# Shaping a minibinder for a BadM/Rrf2 family regulator

The target is a BadM/Rrf2 family transcriptional regulator from the Bacteroidota/Chlorobiota group: MLLSKSCVYGLRATLLLASYQNGGYTSIKDLSNKLDISFHFLTKILQQLTAAELLESMKGPKGGVRLSGESSDITLREVVIAIDGPDIFTECVLGLPGCGSEKPCPMHAMWAETRDDIEQMLQTTSLEDMSKEGMEQDLRITADGHFVWGEP

The starting design is a 92-residue minibinder: GMEVIEELKEELLNASDEEFEEIFMKYLLRALKEGVKKSDFLNEMLDWYEANIDKLSPINRDIFEDIASIVFIYLPAGQDELIEYVEEWLNR

Co-folded model of the target and the binder:
């Protein structure tokens, strides 16, 4: 898979939060239930997103997380970087360090173009863009497709 | 260090429902004061939790998940601030 499992679930979590229109905070337990992933796995992802300042939290027993800013201002690329780091957009498809600088791998030219197109798509797509599309067309964000967009 | 976390893991498996939260917080304080980073502590305990969830009572599962949420995720505290928070919690 091109994106890590953590990154995929990070994208799902942030898209879910972007669909909530009331600005409220959502608990980890609620997110875990809605996304159908374990508490332990989700908590690790949210730790990364909070450290990257893409989420903000409300403290206390009734606390939770929400997007730190407007969903229109957060790109899919920012979520990917927060979880997997920036190297995914510069690394060689064959895993060779420094590919394309002095001694490129055999696939460098084609891969660099494809990788740049993927990065550009992620950079030009906001959480709002994707959450609106999901809501308007009733698209799937969980494997079983039973998730209801916009419903905390 | 990391020996504190290994002791905590054993203590939590033997803890009563009434002791679990205080034991966790005491060992957290020790670990933080010994220089264990809060993210390393949380990640170790999350891995332990997933591996041992079937051995924990429902009450202790709720307590663990509340600590992970409230103390580590919902509280935007650096290392020193977390130490102060845990000290205040233990002195209540």
């Amino acid at each position: 898979m091109l994106l890590s499992k953590s990154c995929v679930y990070g994208l799902r979590a942030t898209l879910l939060l972007a669909s909530y229109q009331n600005g409220g905070y959502t608990s980890i337990k609620d997110l875990s239930n809605k996304l159908d992933i374990s508490f332990h796995f989700l908590t690790k992802i949210l730790q990364q997103l909070t450290a990257a300042e893409l989420l903000e939290s409300m403290k206390g027993p009734k606390g939770g997380v929400r997007l730190s800013g407007e969903s229109s201002d957060i790109t899919l690329r920012e979520v990917v970087i927060a979880i997997d780091g920036p190297d995914i957009f510069t690394e060689c498809v064959l895993g060779l360090p420094g590919c394309g600088s002095e001694k490129p791998c055999p696939m460098h030219a084609m891969w660099a173009e494809t990788r740049d197109d993927i990065e550009q798509m992620l950079q030009t797509t906001s959480l709002e863009d994707m959450s609106k599309e999901g809501m308007e067309q009733d698209l799937r964000i969980t494997a079983d497709g039973h998730f209801v967009w916009g419903e905390p | 260090g990391m020996e504190v976390i290994e002791e905590l893991k054993e203590e939590l498996l033997n803890a009563s429902d009434e002791e679990f939260e205080e034991i966790f917080m005491k060992y957290l304080l020790r670990a933080l004061k010994e220089g264990v980073k809060k993210s390393d502590f949380l990640n170790e305990m999350l891995d332990w939790y997933e591996a041992n969830i079937d051995k924990l009572s429902p009450i202790n599962r709720d307590i663990f998940e509340d600590i992970a949420s409230i103390v580590f995720i919902y509280l935007p505290a650096g290392q020193d601030e977390l130490i102060e928070y845990v000290e205040e919690w233990l002195n209540r």

The site on the target spans helical residues Ile28, Lys29 and Phe39 to Thr50, plus strands and a loop from Ser57 to Val65. The binder approaches mainly with helices 3 and 4. All structures and binding effects here are computed, and none has been tested experimentally.

## Facing the target's Phe39 helix

What does p.Asp47Asn do to the binder's predicted affinity? It lowers it. Binder Asp47, on helix 3, forms a salt bridge with target Lys44. Asparagine manages only a hydrogen bond, so the missing charge is the likely cost.

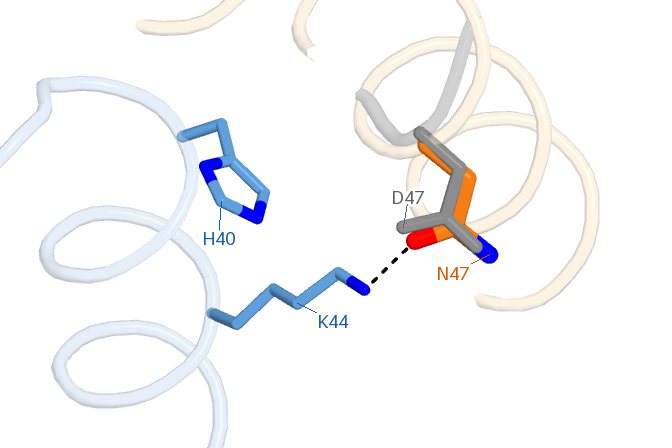
The p.Asp47Asn mutation near target His40 and Lys44, with the old side chain gray, the new one orange and target residues blue. The close-ups each come from a single predicted structure, whose polar contacts are dashed; the text goes by what most predictions agree on, which may be fewer bonds.

Is p.Ser69Val harmful or helpful to the modeled complex? Very harmful. Binder Ser69, on helix 4, only grazes target Ile28 and Phe39, yet with valine no reliable binding position emerges. There may be no room for a branched side chain.

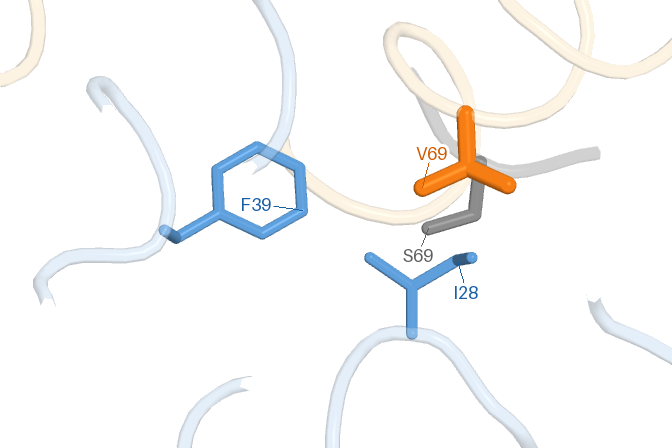
The p.Ser69Val mutation beside target Ile28 and Phe39.

Is the p.Leu42Phe mutant predicted to bind worse than the best design so far? No, they're comparable. Binder Leu42, on helix 3, brushes target Thr43 and Gln47, while phenylalanine makes no lasting contact. Binder Asn43 loses its hydrogen bond to target Gln47, perhaps offset by new packing from binder Leu46 and Phe72. Leucine stays.

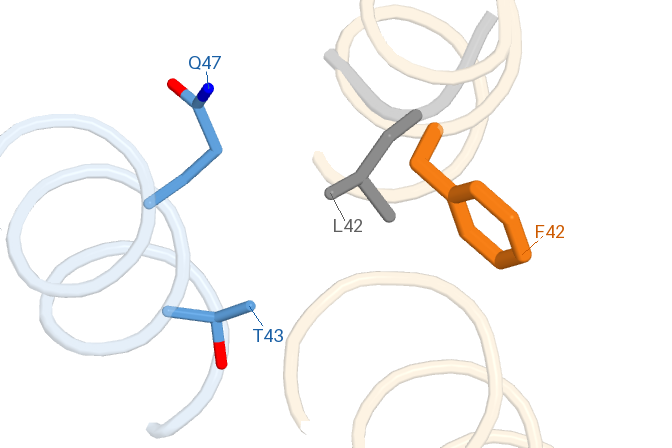
The p.Leu42Phe mutation with target Thr43 and Gln47.

Does the p.Leu46His mutant lose or gain predicted affinity? It loses a great deal. Binder Leu46 rests against target His40, Thr43 and Lys44, and histidine leaves the docking uncertain. A polar ring probably suits this packed spot poorly.

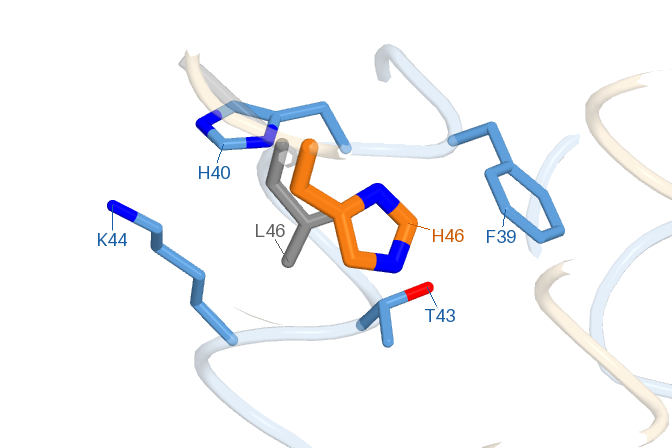
The p.Leu46His mutation among target Phe39, His40, Thr43 and Lys44.

## Helix 4 and its surroundings

Does modeled binding get worse or better with p.Leu75Gly? Better, most likely. Binder Leu75, in the loop after helix 4, lies against target Lys59. Glycine gives that up and the binder shifts: its Asp62 pairs with target Lys29, its Leu46 reaches target Phe39, and its Phe72 replaces Ile73 against target Ile28. Binder Ile70 leaves target Gly60 and Pro61. A more flexible loop may allow a better seat. This becomes the best design so far.

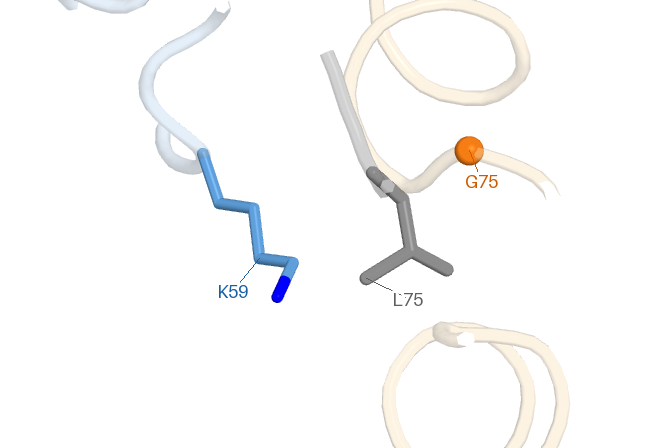
The p.Leu75Gly mutation next to target Lys59.

What does p.Glu65Tyr do to predicted affinity? It lowers it sharply. Tyrosine packs against target Lys29 and Phe39 just as binder Glu65 does, but neighboring binder Asp66 loses its salt bridge to Lys29. The ring may disrupt the acidic cluster around that lysine.

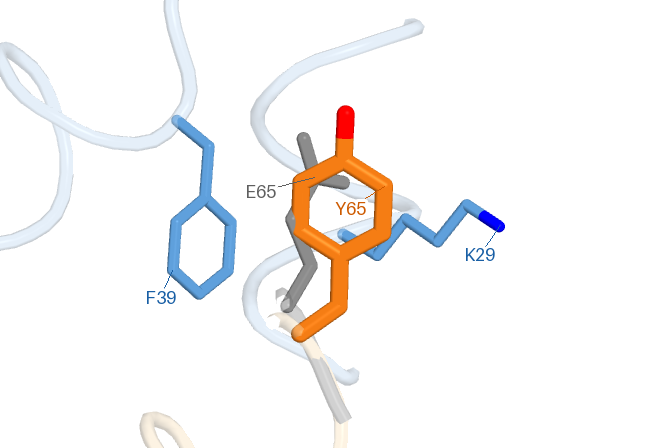
The p.Glu65Tyr mutation beside target Lys29 and Phe39.

Is p.Val86Thr harmful or helpful to the modeled complex? Very harmful. Neither side chain at this helix 5 position holds a target contact, but the binder moves. Its Leu42 and Ile70 gain packing, while its Phe72 leaves target Ile28, Leu46 and Gln47. That loss may matter, though the contacts don't explain the move.

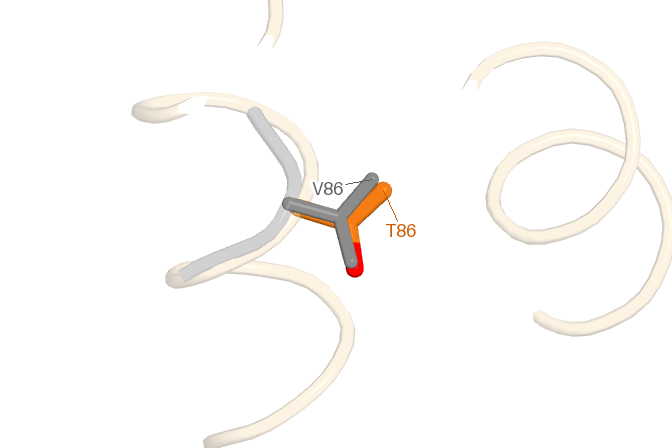
The p.Val86Thr mutation, with the old binder laid onto the new pose and no target residue close enough to draw.

Is the mutant combining p.Leu46Gln, p.Phe72Leu and p.Glu81Tyr predicted to bind worse than the best design so far? Yes, far worse. It finds no convincing placement. The mutations make binder Leu46 polar, shrink the ring that meets target Ile28, Leu46, Gln47 and Val65, and remove a salt bridge to target Lys59. Any of these could be responsible.

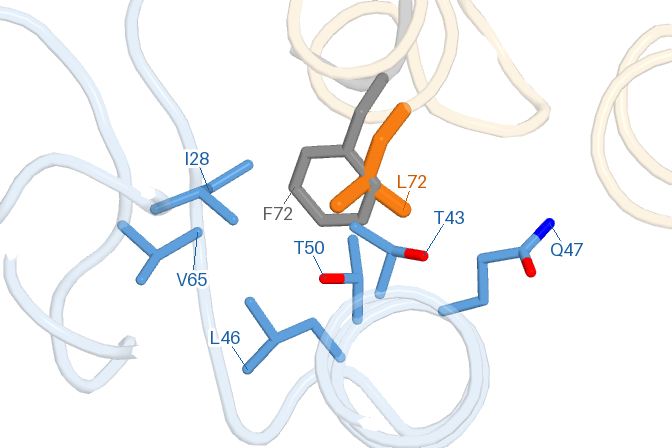
The p.Phe72Leu mutation amid target Ile28, Thr43, Leu46, Gln47, Thr50 and Val65.

Does the p.Leu42Val mutant lose or gain predicted affinity? It loses heavily. Valine still skims target Gln47, but binder Asn43 loses its hydrogen bond there and binder Ile73 leaves target Lys59. The phenylalanine mutant tolerates losing that bond, so valine may simply be too small to support helix 3.

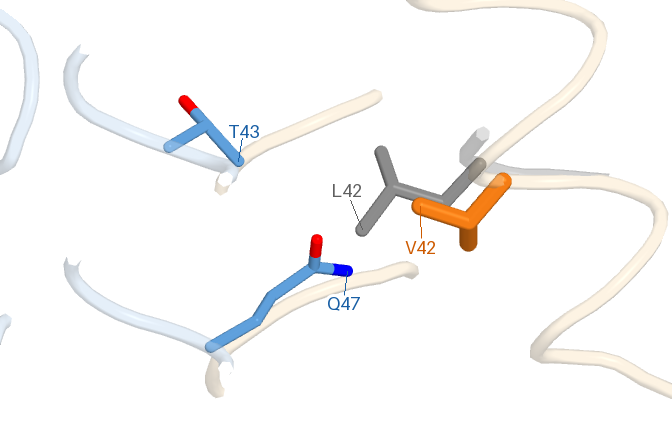
The p.Leu42Val mutation near target Thr43 and Gln47.

## The target's strands and the helices opposite

Does modeled binding get worse or better with p.Glu11Ala, p.Ile73Tyr and p.Gln79Glu together? Better, most likely. Binder Ile73 lies along target Ser57, Met58 and Lys59. Tyrosine keeps the backbone hydrogen bond to Ser57 and the packing on Ser57 and Met58, adds packing on target Ile28, Gly63 and Gly64, and hydrogen-bonds to the Ile28 backbone. Binder Ile70 and Tyr85 also meet target Pro61.

Binder positions 11 and 79 make no lasting target contact, so tyrosine is the plausible driver, although no mutant isolates it. All three mutations join the best design so far.

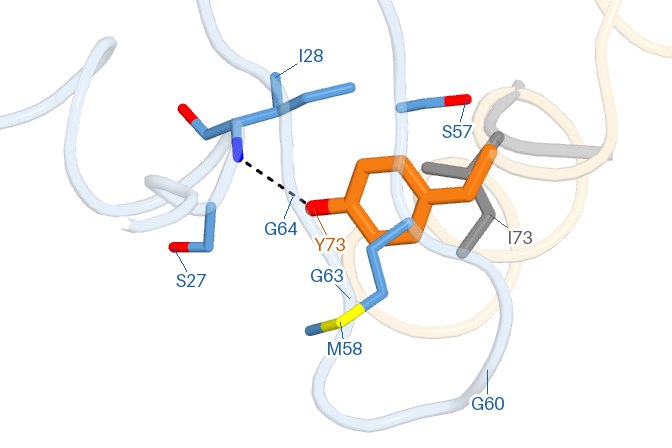
The p.Ile73Tyr mutation among target Ile28, Ser57, Met58, Gly63 and Gly64.

What does p.Val86Thr do to predicted affinity in this new background? Nothing meaningful. Binder position 86 again stays clear of the target, and valine is retained. The contrast with the earlier drop suggests that this mutation's effect depends on the surrounding design.

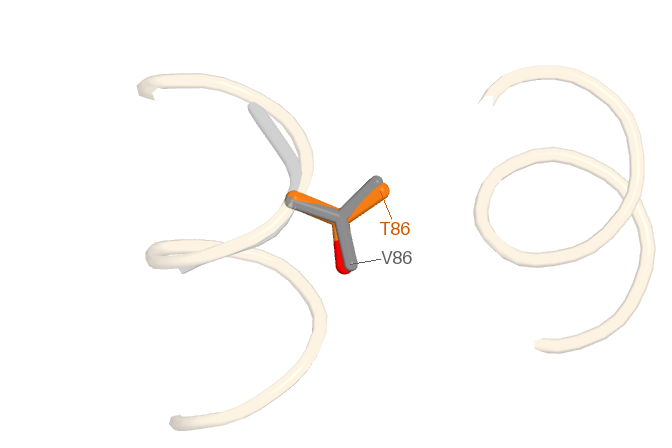
The p.Val86Thr mutation, with no target residue near enough to show.

Is p.Leu42His harmful or helpful to the modeled complex? Very harmful. Leucine's light touch on target Thr43 and Gln47 gives way to an unsettled complex. Taken with phenylalanine and valine, this suggests that binder position 42 needs both bulk and hydrophobicity, perhaps for the binder's own packing.

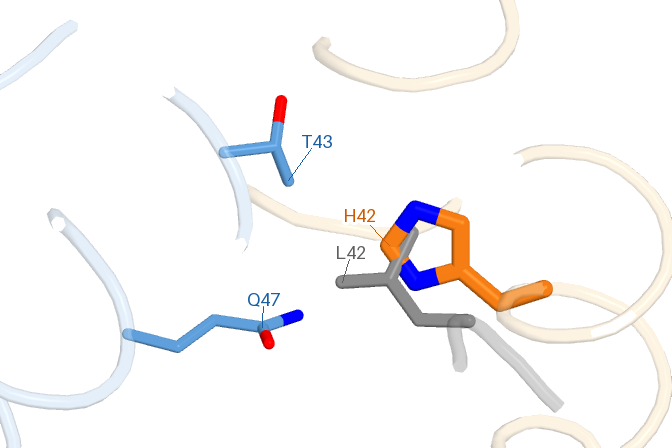
The p.Leu42His mutation alongside target Thr43 and Gln47.

Is the mutant with p.Asn43Asp, p.Ile70Tyr and p.Ala77Lys predicted to bind worse than the best design so far? Yes, far worse. No dependable binding mode appears. Binder Asn43 normally hydrogen-bonds to target Gln47 and binder Ile70 rests on target Pro61, while loop residue Ala77 has no regular partner. Aspartate's inability to donate a side-chain hydrogen bond could matter, as could tyrosine's bulk.

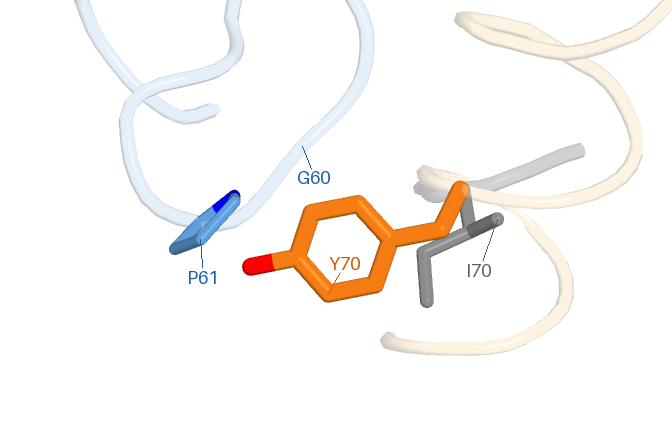
The p.Ile70Tyr mutation by target Gly60 and Pro61.

Does combining p.Tyr49Arg, p.Glu50Met and p.Ile70Val lose or gain predicted affinity? It loses a lot. Binder Tyr49, Glu50 and Ile70 pack against target Phe39, His40 and Pro61, respectively, and the mutant cannot be placed with confidence. Breaking up the aromatic pair is one candidate cause, but the effects can't be separated.

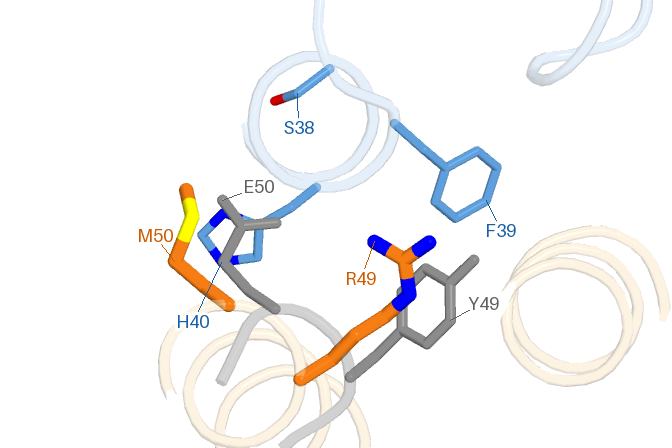
The p.Tyr49Arg and p.Glu50Met mutations near target Ser38, Phe39 and His40.

Does modeled binding get worse or better with p.Leu46Lys, p.Ser69Ala and p.Ile70Gln? Much worse, most likely. The docking again becomes uncertain. Lysine brings positive charge to a packing position beside target Lys44, alanine removes a hydroxyl near target Ile28, Lys29 and Phe39, and glutamine puts a polar group by target Pro61. The first fits the histidine result at binder position 46, but all three may contribute.

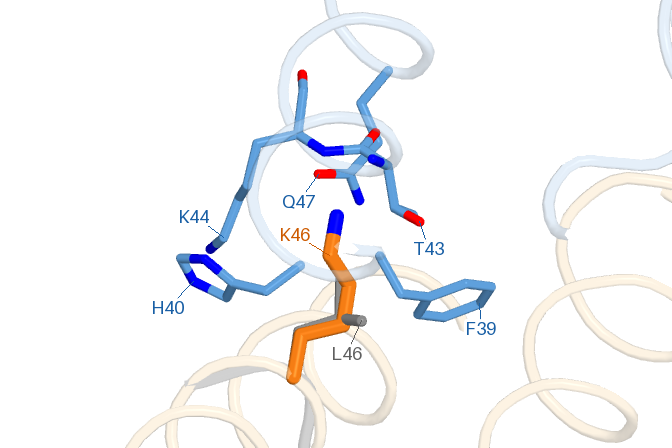
The p.Leu46Lys mutation, laid onto the earlier design's pose, with target Phe39, His40, Thr43, Lys44 and Gln47.

## The target's lysines and the binder's periphery

What do p.Asp66Pro, p.Tyr73Trp and p.Glu81Pro together do to predicted affinity? They lower it sharply. The prolines remove salt bridges to target Lys29 and Lys59 and may distort binder helices 4 and 5. Tryptophan packs along target Met58 to Gly60 and Gly63, without tyrosine's hydrogen bonds to Ile28 and Ser57. Binder Glu65 picks up a salt bridge to target Lys29, but binder Asn43 and Tyr49 lose their contacts. No single mutation can be blamed.

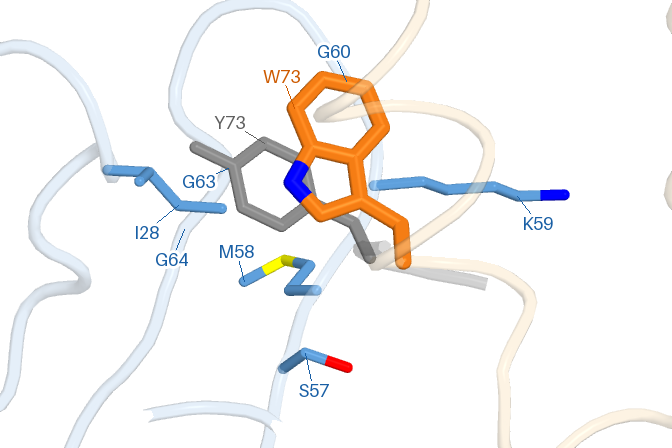
The p.Tyr73Trp mutation among target Ile28, Ser57, Met58, Lys59, Gly60 and Gly63.

Is p.Lys26Glu harmful or helpful to the modeled complex? Neither; it is roughly neutral. Binder position 26, on helix 2, engages the target with neither charge, which probably explains the indifference. Lysine stays.

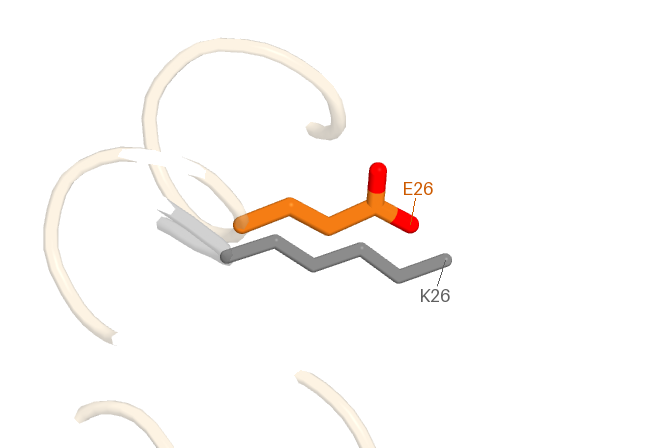
The p.Lys26Glu mutation, with no target residue within drawing range.

Is the p.Pro76Asp mutant predicted to bind worse than the best design so far? No, they're comparable. Neither proline nor aspartate in this binder loop keeps contact with the target, and the mutation is not carried forward.

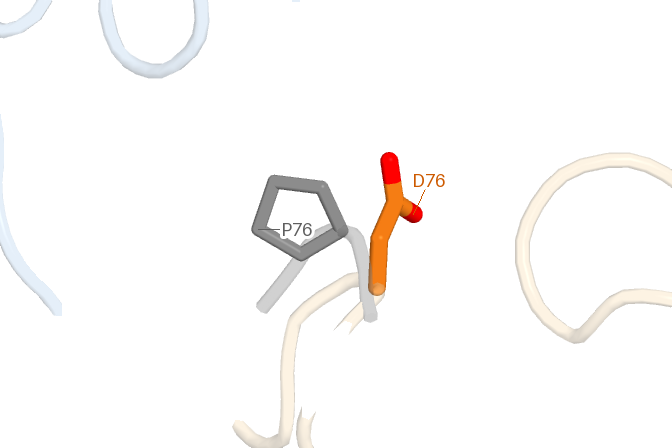
The p.Pro76Asp mutation, with no target residue close enough to appear.

## What this target wants

The best design overall carries p.Glu11Ala, p.Ile73Tyr, p.Leu75Gly and p.Gln79Glu. It has a confidently modeled interface and is predicted to bind far better than the starting design: GMEVIEELKEALLNASDEEFEEIFMKYLLRALKEGVKKSDFLNEMLDWYEANIDKLSPINRDIFEDIASIVFYYGPAGEDELIEYVEEWLNR

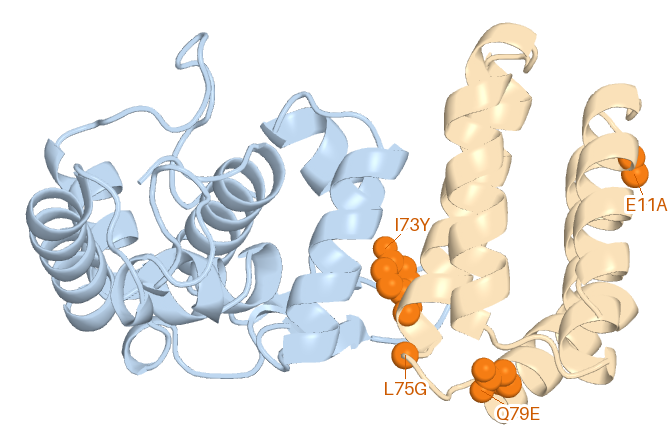
The final complex, with the target pale blue, the binder pale orange and side chains that differ from the start as orange spheres.

The predictions favor a hydrophobic and aromatic center. Binder Leu46 packs on the target's Phe39 helix, with Tyr49 against Phe39 itself. Binder Phe72 covers target Ile28, Leu46, Gln47 and Val65, while binder Tyr73 lies against the target's strands and hydrogen-bonds to its backbone. Binder Ile70 and Tyr85 meet target Pro61. Apart from Leu46, the case for these residues rests on contacts and combined mutations.

Around that center, the models favor acids facing the target's lysines: binder Asp47 at Lys44, Asp62, Glu65 and Asp66 around Lys29, and Glu81 at Lys59. They also favor glycine at binder position 75, small serine at 69 and a large nonpolar side chain at 42.

They argue against polar residues at binder position 46, valine or histidine at 42, valine at 69, tyrosine at 65 and neutralizing Asp47. Helical prolines also look risky, and even a position with little target contact can change the predicted fit.